Shaping an antibody against a DUF2789 domain-containing protein

A histidine sits in a loop of the target, a DUF2789 domain-containing protein, where all three heavy-chain binding loops of the starting antibody Fv meet it. Nearby helices offer hydrophobic side chains and several acidic ones.

Target sequence: MDTTPVDLSHLFEQLGLEGQPNAIAQFMATHKLTSQIHFIEAPFWTQAQKSFLTEALEADAQWTELIEQLDTQLRKP

Starting antibody: VH: QVQLQESGAGLVKPSETLSLTCGVAGGFNRLIPWSWIRQPPGKGLEWIGEIFNGVITNYNPSLKSRVTISVDTSKSQFSLKLSSVTAADTAVYYCARLRASLRGHFYFGYWGQGTLVTVSS VL: DIQMTQSPSILSASVGDRVTITCRASQSISDYLAWYQQKPGKAPTLVIYDADNLASGVPSRFSGTESGTEFTLTISSLQPDDFATYYCQQSYSSVLTFGQGTKLEIK

Co-folded model of the target and the binder:
């Protein structure tokens, strides 16, 4: 039931980003992570976004799987 | 509350592989880096390396050719292998978990108690 | 690699003294700097993170400051529990490095 594209919309909205599928696809196309850099350390996050992501990771809550999926997509060529 | 415990052989022969495992209680999060650090007797701390996302590693360049860090998520464990050891590899070995500040800066917030590994014939 | 150079290597002081320990980075690391305290036979414990933020449970006599690539740990009134070895550590690079340590011992 809970698929990654649907749940990613909510994550993007929590980050203050547009959560529609085409906006998510555009974000992934324009924001890439090189190997060896941690997801939180990406230069394109604002400080507010880093704070949210840090809290989500430390809470080990519903966001962990979604953040892992986003991280994987941002590392694809 | 995260707790870490090192385990493995305390004595390793020269040229063999040092192998340690860190057991994690209180939450195993693959996205945050899990790390190995060592300290030769009477000397300072030396970062060995880290693993996150189960597969992405960063290693100390001085050790990189001999180091493998891996994760077994099903057992809440991560491991260190250091090949071709010499007496210079005698040290207390710590496993550790990075924690991020609200600015996204990492620091070592959780440490194991440490285990001495001696390399001797 | 980012080199972290601590000074002094050994610092002798008395209870009640104000002491400072310095750590210099070989390049700019912003505020990606932590300080750890280590007592013999024990794992290190965090004192300061983000260069100047006091870790939970650490007494307020500890403080951290930065100026350029130079970072300072200060203990304003040294207590017996504070005699230990102190390490700085940068997390700016994906290759983490520690300073070589400063042993703070009783005079």
């Amino acid at each position: 039931m809970d698929t990654t594209p649907v749940d990613l919309s909510h994550l993007f909205e929590q980050l203050g980003l547009e959560g529609q599928p085409n906006a998510i696809a555009q974000f992934m196309a324009t924001h890439k992570l090189t190997s060896q850099i941690h997801f939180i350390e990406a230069p394109f996050w604002t400080q507010a976004q880093k704070s949210f992501l840090t809290e989500a990771l430390e809470a080990d809550a519903q966001w962990t799987e979604l953040i892992e999926q986003l991280d994987t997509q941002l590392r694809k060529p | 509350q995260v707790q870490l415990q090192e385990s493995g052989a305390g004595l390793v022969k020269p040229s063999e592989t040092l192998s340690l495992t860190c057991g994690v209680a209180g939450g195993f999060n693959r996205l945050i880096p899990w790390s190995w650090i060592r300290q030769p007797p009477g000397k300072g701390l030396e970062w060995i390396g880290e693993i996150f996302n189960g597969v992405i590693t960063n290693y100390n360049p001085s050790l990189k050719s001999r180091v493998t860090i891996s994760v077994d998520t099903s057992k809440s464990q991560f491991s260190l292998k250091l090949s071709s050891v010499t007496a210079a590899d005698t040290a207390v070995y710590y496993c550790a978990r990075l924690r991020a500040s609200l600015r996204g800066h990492f620091y070592f917030g959780y440490w194991g108690q440490g285990t001495l590994v001696t390399v001797s014939s | 690699d980012i080199q972290m150079t601590q000074s002094p290597s050994i610092l002798s002081a008395s209870v009640g003294d104000r002491v400072t320990i310095t750590c210099r980075a070989s390049q700019s690391i912003s505020d990606y700097l932590a300080w750890y305290q280590q007592k013999p036979g024990k794992a290190p414990t965090l004192v300061i993170y983000d260069a100047d933020n006091l870790a939970s449970g650490v007494p307020s006599r500890f403080s951290g400051t930065e100026s350029g690539t130079e970072f300072t740990l200060t203990i304003s009134s040294l207590q017996p529990d504070d005699f230990a070895t102190y390490y700085c550590q940068q997390s700016y690079s994906s290759v983490l490095t520690f300073g070589q340590g400063t042993k703070l011992e009783i005079k």

Antibody residues carry H: or L: for the heavy or light chain and are numbered sequentially along each; target residues, such as that histidine, His38, have no prefix. Every structure and every effect on binding here is computed, not measured. Each step makes replacements in the current lead, the best design so far, and they carry forward only if the variant ranks better.

What comes of arginine in place of H:Asn29, isoleucine in place of H:Leu102 and tyrosine in place of L:Ser94? H:Asn29 in CDR-H1 hydrogen-bonds to the Leu57 backbone, H:Leu102 in CDR-H3 meets Ser51 and Glu55, and L:Ser94 grazes Gln36. The variant ranks worse. The arginine pairs with Asp60, the isoleucine meets Gln47 and Ser51, and the tyrosine leans on Gln36. H:Thr57 and H:Asn58 each lose a hydrogen bond to Gln36, so the ring may be crowding CDR-H2.

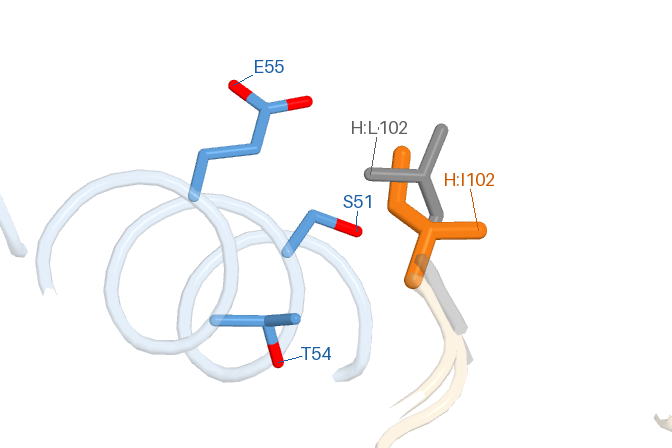
Isoleucine (orange) in place of H:Leu102 (gray), with target residues Ser51, Thr54 and Glu55 in blue. These views use one predicted model apiece and draw its polar contacts as dashes; the discussion ignores those that don't recur across predictions.

How does CDR-H3 take isoleucine in place of H:Arg99 and leucine in place of both H:Arg103 and H:Phe106? The arginines only brush Glu58 and Lys50 respectively, while the ring rests on His38 and Glu41. Predicted binding is reduced. H:Leu103 reaches Gln47 and H:Leu106 touches His38, Ile40 and Glu41, but H:Thr57 loses its bond to Gln36. A flat ring may suit His38 better than a branched chain.

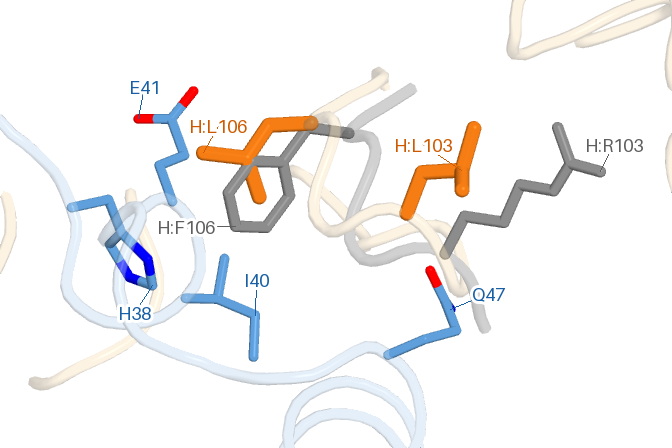
Leucines in place of H:Phe106 and H:Arg103, with His38, Ile40, Glu41 and Gln47.

What about aspartate in place of H:Asn29, isoleucine in place of H:Phe52 and serine in place of H:Arg97? The originals bond to the Leu57 backbone, cover Ile37 and His38, and form a salt bridge with Glu58, respectively. This design ranks far worse and cannot be placed reliably on the target. Removing a positive charge and adding a negative one near Glu58 and Asp60 is a plausible cause, as is losing the ring.

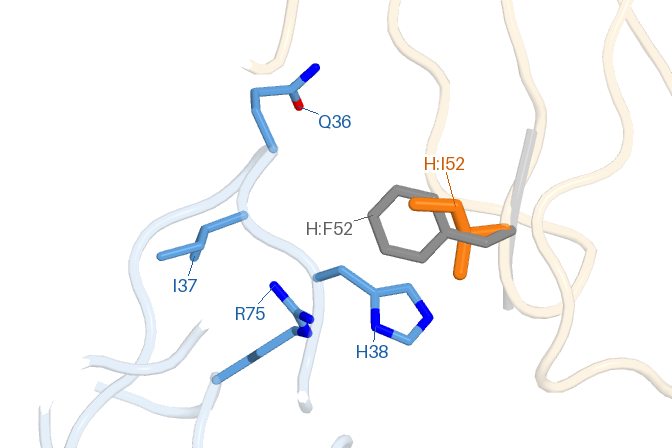
Isoleucine in place of H:Phe52, overlaid on the earlier design's pose, with Gln36, Ile37, His38 and Arg75.

What follows from phenylalanine in place of H:Leu31, isoleucine in place of H:Asn53 and valine in place of H:Ile56? H:Leu31 nestles among Leu57, Thr64, Ile67 and Glu68; in CDR-H2, H:Asn53 hydrogen-bonds to Asp71 and H:Ile56 lies against Gln36 and Arg75. Predicted affinity decreases sharply, leaving no trustworthy complex. The ring may be too bulky, and an isoleucine side chain cannot hydrogen-bond to Asp71.

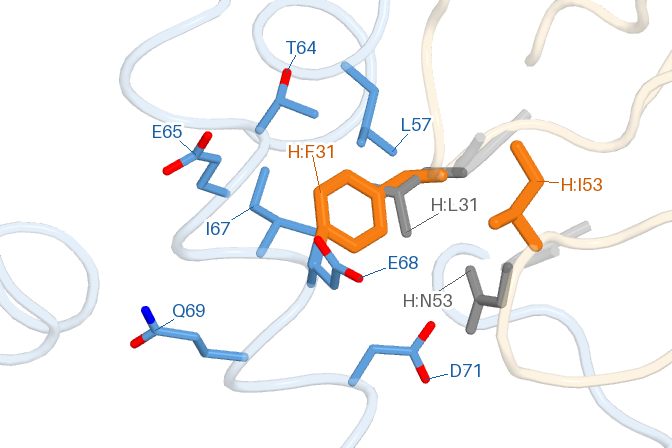
Phenylalanine in place of H:Leu31 and isoleucine in place of H:Asn53, with Leu57, Thr64, Ile67, Glu68 and Asp71.

How do arginine in place of H:Asn53, serine in place of H:Leu98 and isoleucine in place of H:Leu102 fare? H:Asn53 bonds to Asp71, H:Leu98 has no regular target partner, and H:Leu102 meets Ser51 and Glu55. The variant is a better predicted binder and becomes the current lead. H:Arg53 forms a salt bridge with Asp71 and a hydrogen bond to Thr72, despite the like charge of Arg75 nearby. The serine stays out of contact and the isoleucine rests on Ser51; elsewhere H:Arg99 pairs with Glu58 and H:Asn29 reaches Asp60. Charge pairing probably helps, though no replacement is tested alone.

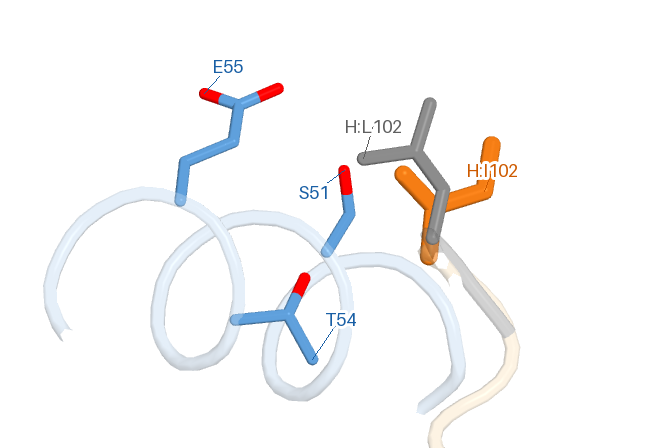
Isoleucine in place of H:Leu102, with Ser51, Thr54 and Glu55.

What happens with tyrosine in place of H:Asn29, threonine in place of H:Ser101 and glutamine in place of H:Phe106? H:Asn29 contacts Leu57 and Asp60, H:Ser101 skims Thr54, and H:Phe106 now covers His38, Ile40 and Glu41. The design comes out far behind in the prediction. Its placement is uncertain, but polar glutamine may be a poor substitute for the ring's broad surface.

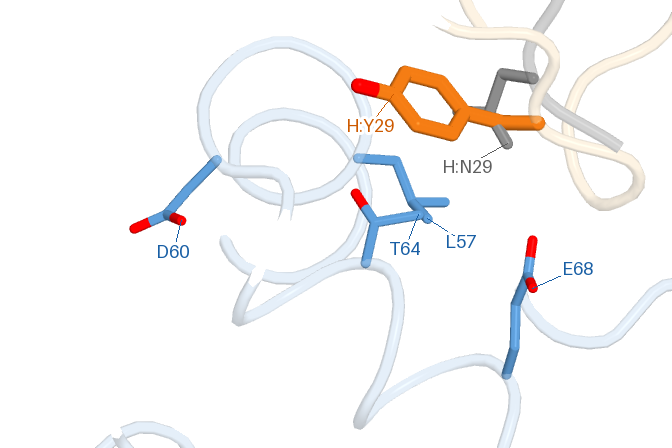
Tyrosine in place of H:Asn29, with Leu57, Asp60, Thr64 and Glu68.

Where does tyrosine in place of both H:Ile32 and H:Arg53, with glycine in place of H:Arg103, leave the design? H:Ile32 touches Leu57, H:Arg53 holds Asp71 and Thr72, and H:Arg103 grazes Gln47 and Lys50. Predicted binding is greatly reduced, and no dependable arrangement emerges. Tyrosine cannot keep the Asp71 salt bridge, and two new rings may be hard to accommodate.

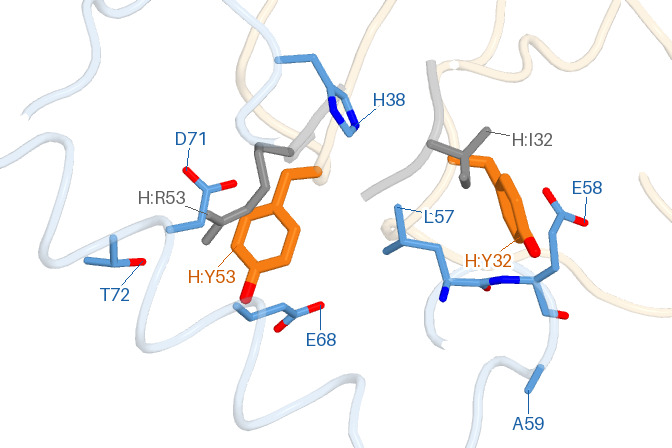
Tyrosines in place of H:Arg53 and H:Ile32, overlaid on the earlier design's pose, with His38, Leu57, Asp71 and Thr72.

What of glutamine in place of H:Ala100, phenylalanine in place of H:Arg103 and threonine in place of H:Phe106? The alanine sits against Thr54, the arginine brushes Gln47 and Lys50, and the ring spans His38, Ile40 and Glu41. This is a far poorer predicted binder, with no clear docking position. Added bulk at Thr54 and lost cover over His38 could both contribute.

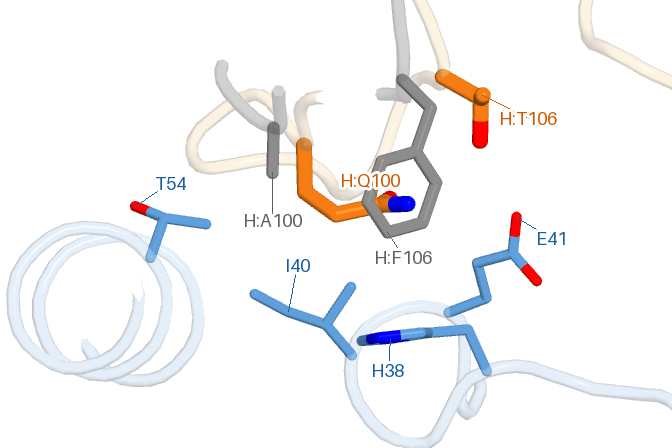
Threonine in place of H:Phe106 and glutamine in place of H:Ala100, overlaid on the earlier design's pose, with His38, Ile40, Glu41 and Thr54.

What is the effect of valine in place of both H:Leu31 and H:Asn58, plus glutamine in place of H:Arg103? H:Leu31 contacts Leu57, Ile67 and Glu68 and bonds through its backbone to His38; H:Asn58 bonds to the Gln36 backbone; H:Arg103 skims Gln47 and Lys50. Predicted affinity decreases. H:Val31 adds Phe39 but drops the His38 bond, H:Val58 loses hold of Gln36, and the glutamine stays peripheral. Those lost bonds may outweigh a new one from H:Glu50 to His38.

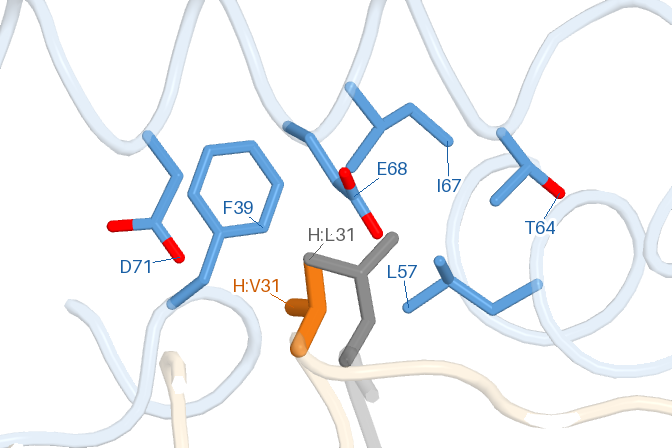
Valine in place of H:Leu31, with Phe39, Leu57, Ile67 and Glu68.

How does the design respond to glutamine in place of H:Pro33, lysine in place of H:Arg53 and methionine in place of H:Gly104? The proline abuts His38, the arginine engages Asp71 and Thr72, and the glycine just reaches Ile40, Glu41 and Thr54. It ranks far worse, and its contacts cannot be trusted. Lysine keeps the charge, so the cause may be the loss of arginine's forked hydrogen-bonding tip, or crowding at the other two positions.

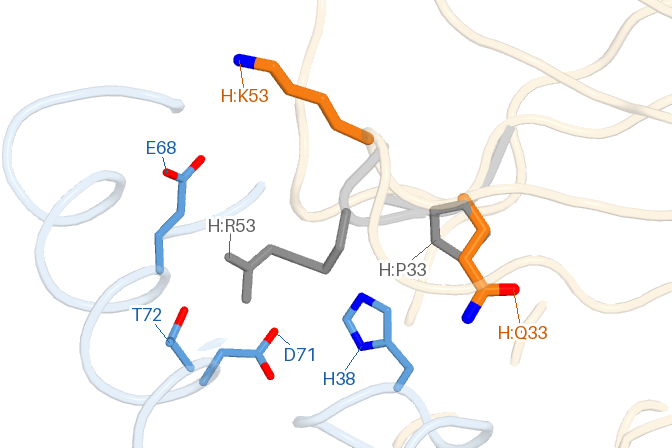
Lysine in place of H:Arg53 and glutamine in place of H:Pro33, overlaid on the earlier design's pose, with His38, Glu68, Asp71 and Thr72.

What does phenylalanine in place of H:Ala100 do by itself? The alanine's methyl group rests on Thr54. The variant comes out behind in the prediction. The new ring touches His38, Ile40 and Thr54, while H:Phe106 loses Ile40 and Glu41, suggesting that the two rings compete for one patch.

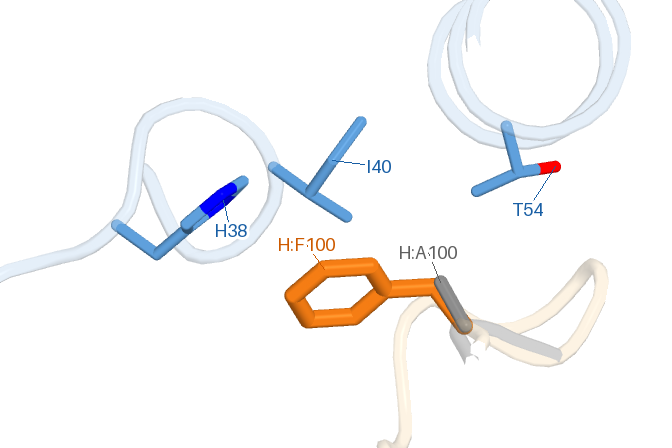
Phenylalanine in place of H:Ala100, with His38, Ile40 and Thr54.

What results from arginine in place of H:Asn29, leucine in place of H:Ile32 and glutamate in place of L:Ala55? H:Asn29 meets Leu57 and Asp60, H:Ile32 touches Leu57, and L:Ala55 in CDR-L2 has no lasting target contact. Predicted affinity increases, and all three replacements join the current lead. H:Arg29 bonds to the Glu58 backbone and lies along Glu58 and Asp60, while H:Arg99 gives up its salt bridge. The leucine keeps Leu57, and the glutamate finds no partner. Arginine plausibly suits this acidic patch, but it also appeared in the first step's poorer variant, so its companions seem to matter.

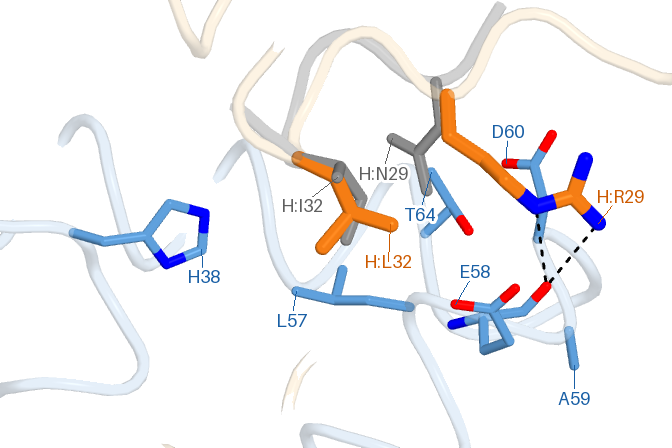
Arginine in place of H:Asn29 and leucine in place of H:Ile32, with Leu57, Glu58 and Asp60.

How about glycine in place of H:Arg53, asparagine in place of H:His105 and isoleucine in place of H:Phe106? H:Arg53 now bridges to Glu68 as well as Asp71, H:His105 has no consistent target contact, and H:Phe106 covers His38, Ile40 and Glu41. Predicted binding is much reduced, with no settled geometry. Removing the salt bridges and the ring together is a likely reason.

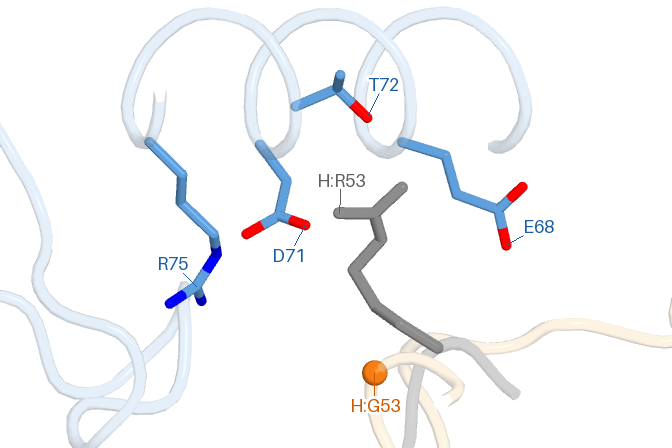
Glycine in place of H:Arg53, with Glu68, Asp71, Thr72 and Arg75.

What do lysine in place of H:Arg53, valine in place of H:Arg99 and isoleucine in place of H:Phe106 bring? H:Arg53 engages Glu68, Asp71 and Thr72, H:Arg99 grazes Glu58, and H:Phe106 lies over the His38 patch. The result is a far poorer predicted binder that cannot be positioned with confidence. Keeping charge at H:53 and hydrophobicity at H:106 may not suffice without the original shapes.

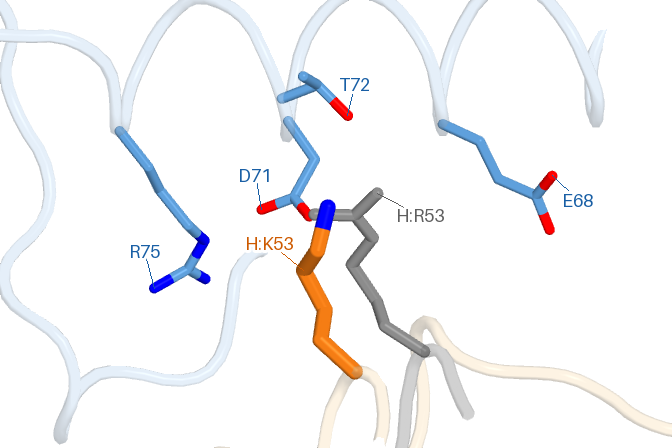
Lysine in place of H:Arg53, with Glu68, Asp71, Thr72 and Arg75.

How does tyrosine in place of H:Arg99 fare alone? The arginine makes only glancing contact with Glu58. The design ranks worse. Tyrosine finds no steady partner, so perhaps a positive charge near Glu58 helps even without a persistent salt bridge.

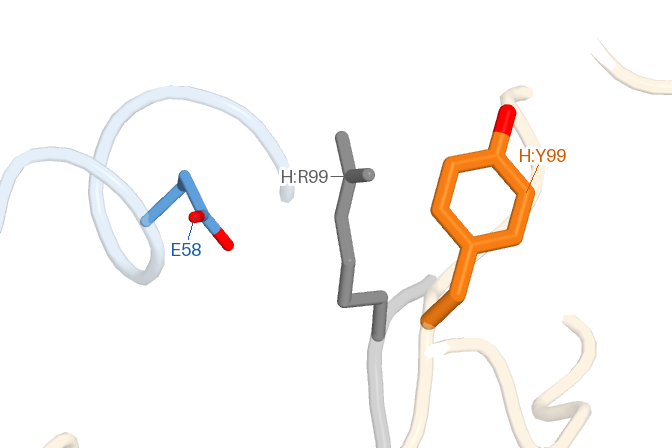
Tyrosine in place of H:Arg99, with Glu58.

What does aspartate in place of H:Val55 do alone? This CDR-H2 valine has no lasting contact with the target. Predicted binding is improved, and the variant becomes the current lead. The aspartate has no steady partner either, and although H:Asn58 now settles against Gln36, the contacts do not clearly explain the gain.

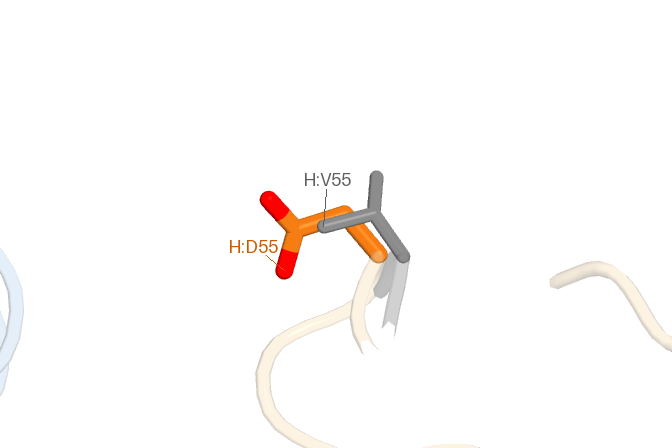
Aspartate in place of H:Val55, with no target residue close enough to draw.

That lead is the best design overall and ranks far better than the start, with a confidently predicted interface. It carries H:Arg29, H:Leu32, H:Arg53, H:Asp55, H:Ser98, H:Ile102 and L:Glu55.

Final antibody: VH: QVQLQESGAGLVKPSETLSLTCGVAGGFRRLLPWSWIRQPPGKGLEWIGEIFRGDITNYNPSLKSRVTISVDTSKSQFSLKLSSVTAADTAVYYCARSRASIRGHFYFGYWGQGTLVTVSS VL: DIQMTQSPSILSASVGDRVTITCRASQSISDYLAWYQQKPGKAPTLVIYDADNLESGVPSRFSGTESGTEFTLTISSLQPDDFATYYCQQSYSSVLTFGQGTKLEIK

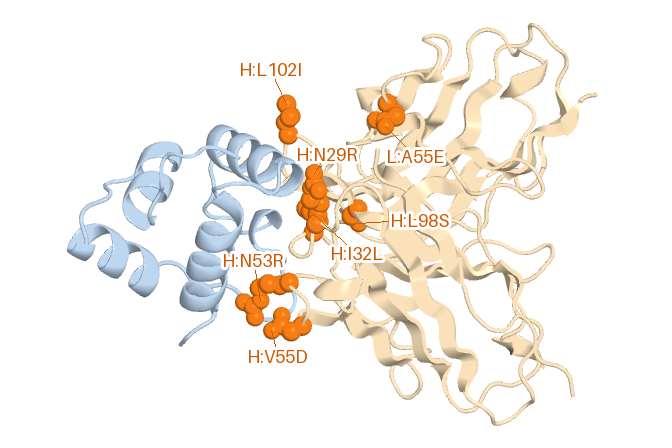
The whole final complex, with the target pale blue, the antibody pale orange and side chains that differ from the start as orange spheres.

The predictions favor a heavy-chain interface with nonpolar packing around His38 and Leu57 and arginines facing the acidic residues. H:Pro33, H:Phe52 and H:Phe106 surround His38, leucines at H:31 and H:32 cover Leu57, a small alanine at H:100 fits against Thr54, and H:Asn58 hydrogen-bonds to Gln36. H:Arg53 pairs with Asp71, H:Arg30 with Glu68 and H:Arg97 with Glu58, while H:Arg29 lies along Glu58 and Asp60.

Single replacements favor aspartate over valine at H:55, and argue against phenylalanine at H:100 and tyrosine at H:99. Grouped replacements, where blame is less certain, argue against removing the rings beside His38, resizing H:Leu31, or exchanging H:Arg53 even for lysine. Above all, the predictions disfavor bulk that gains contacts by displacing a neighbor's.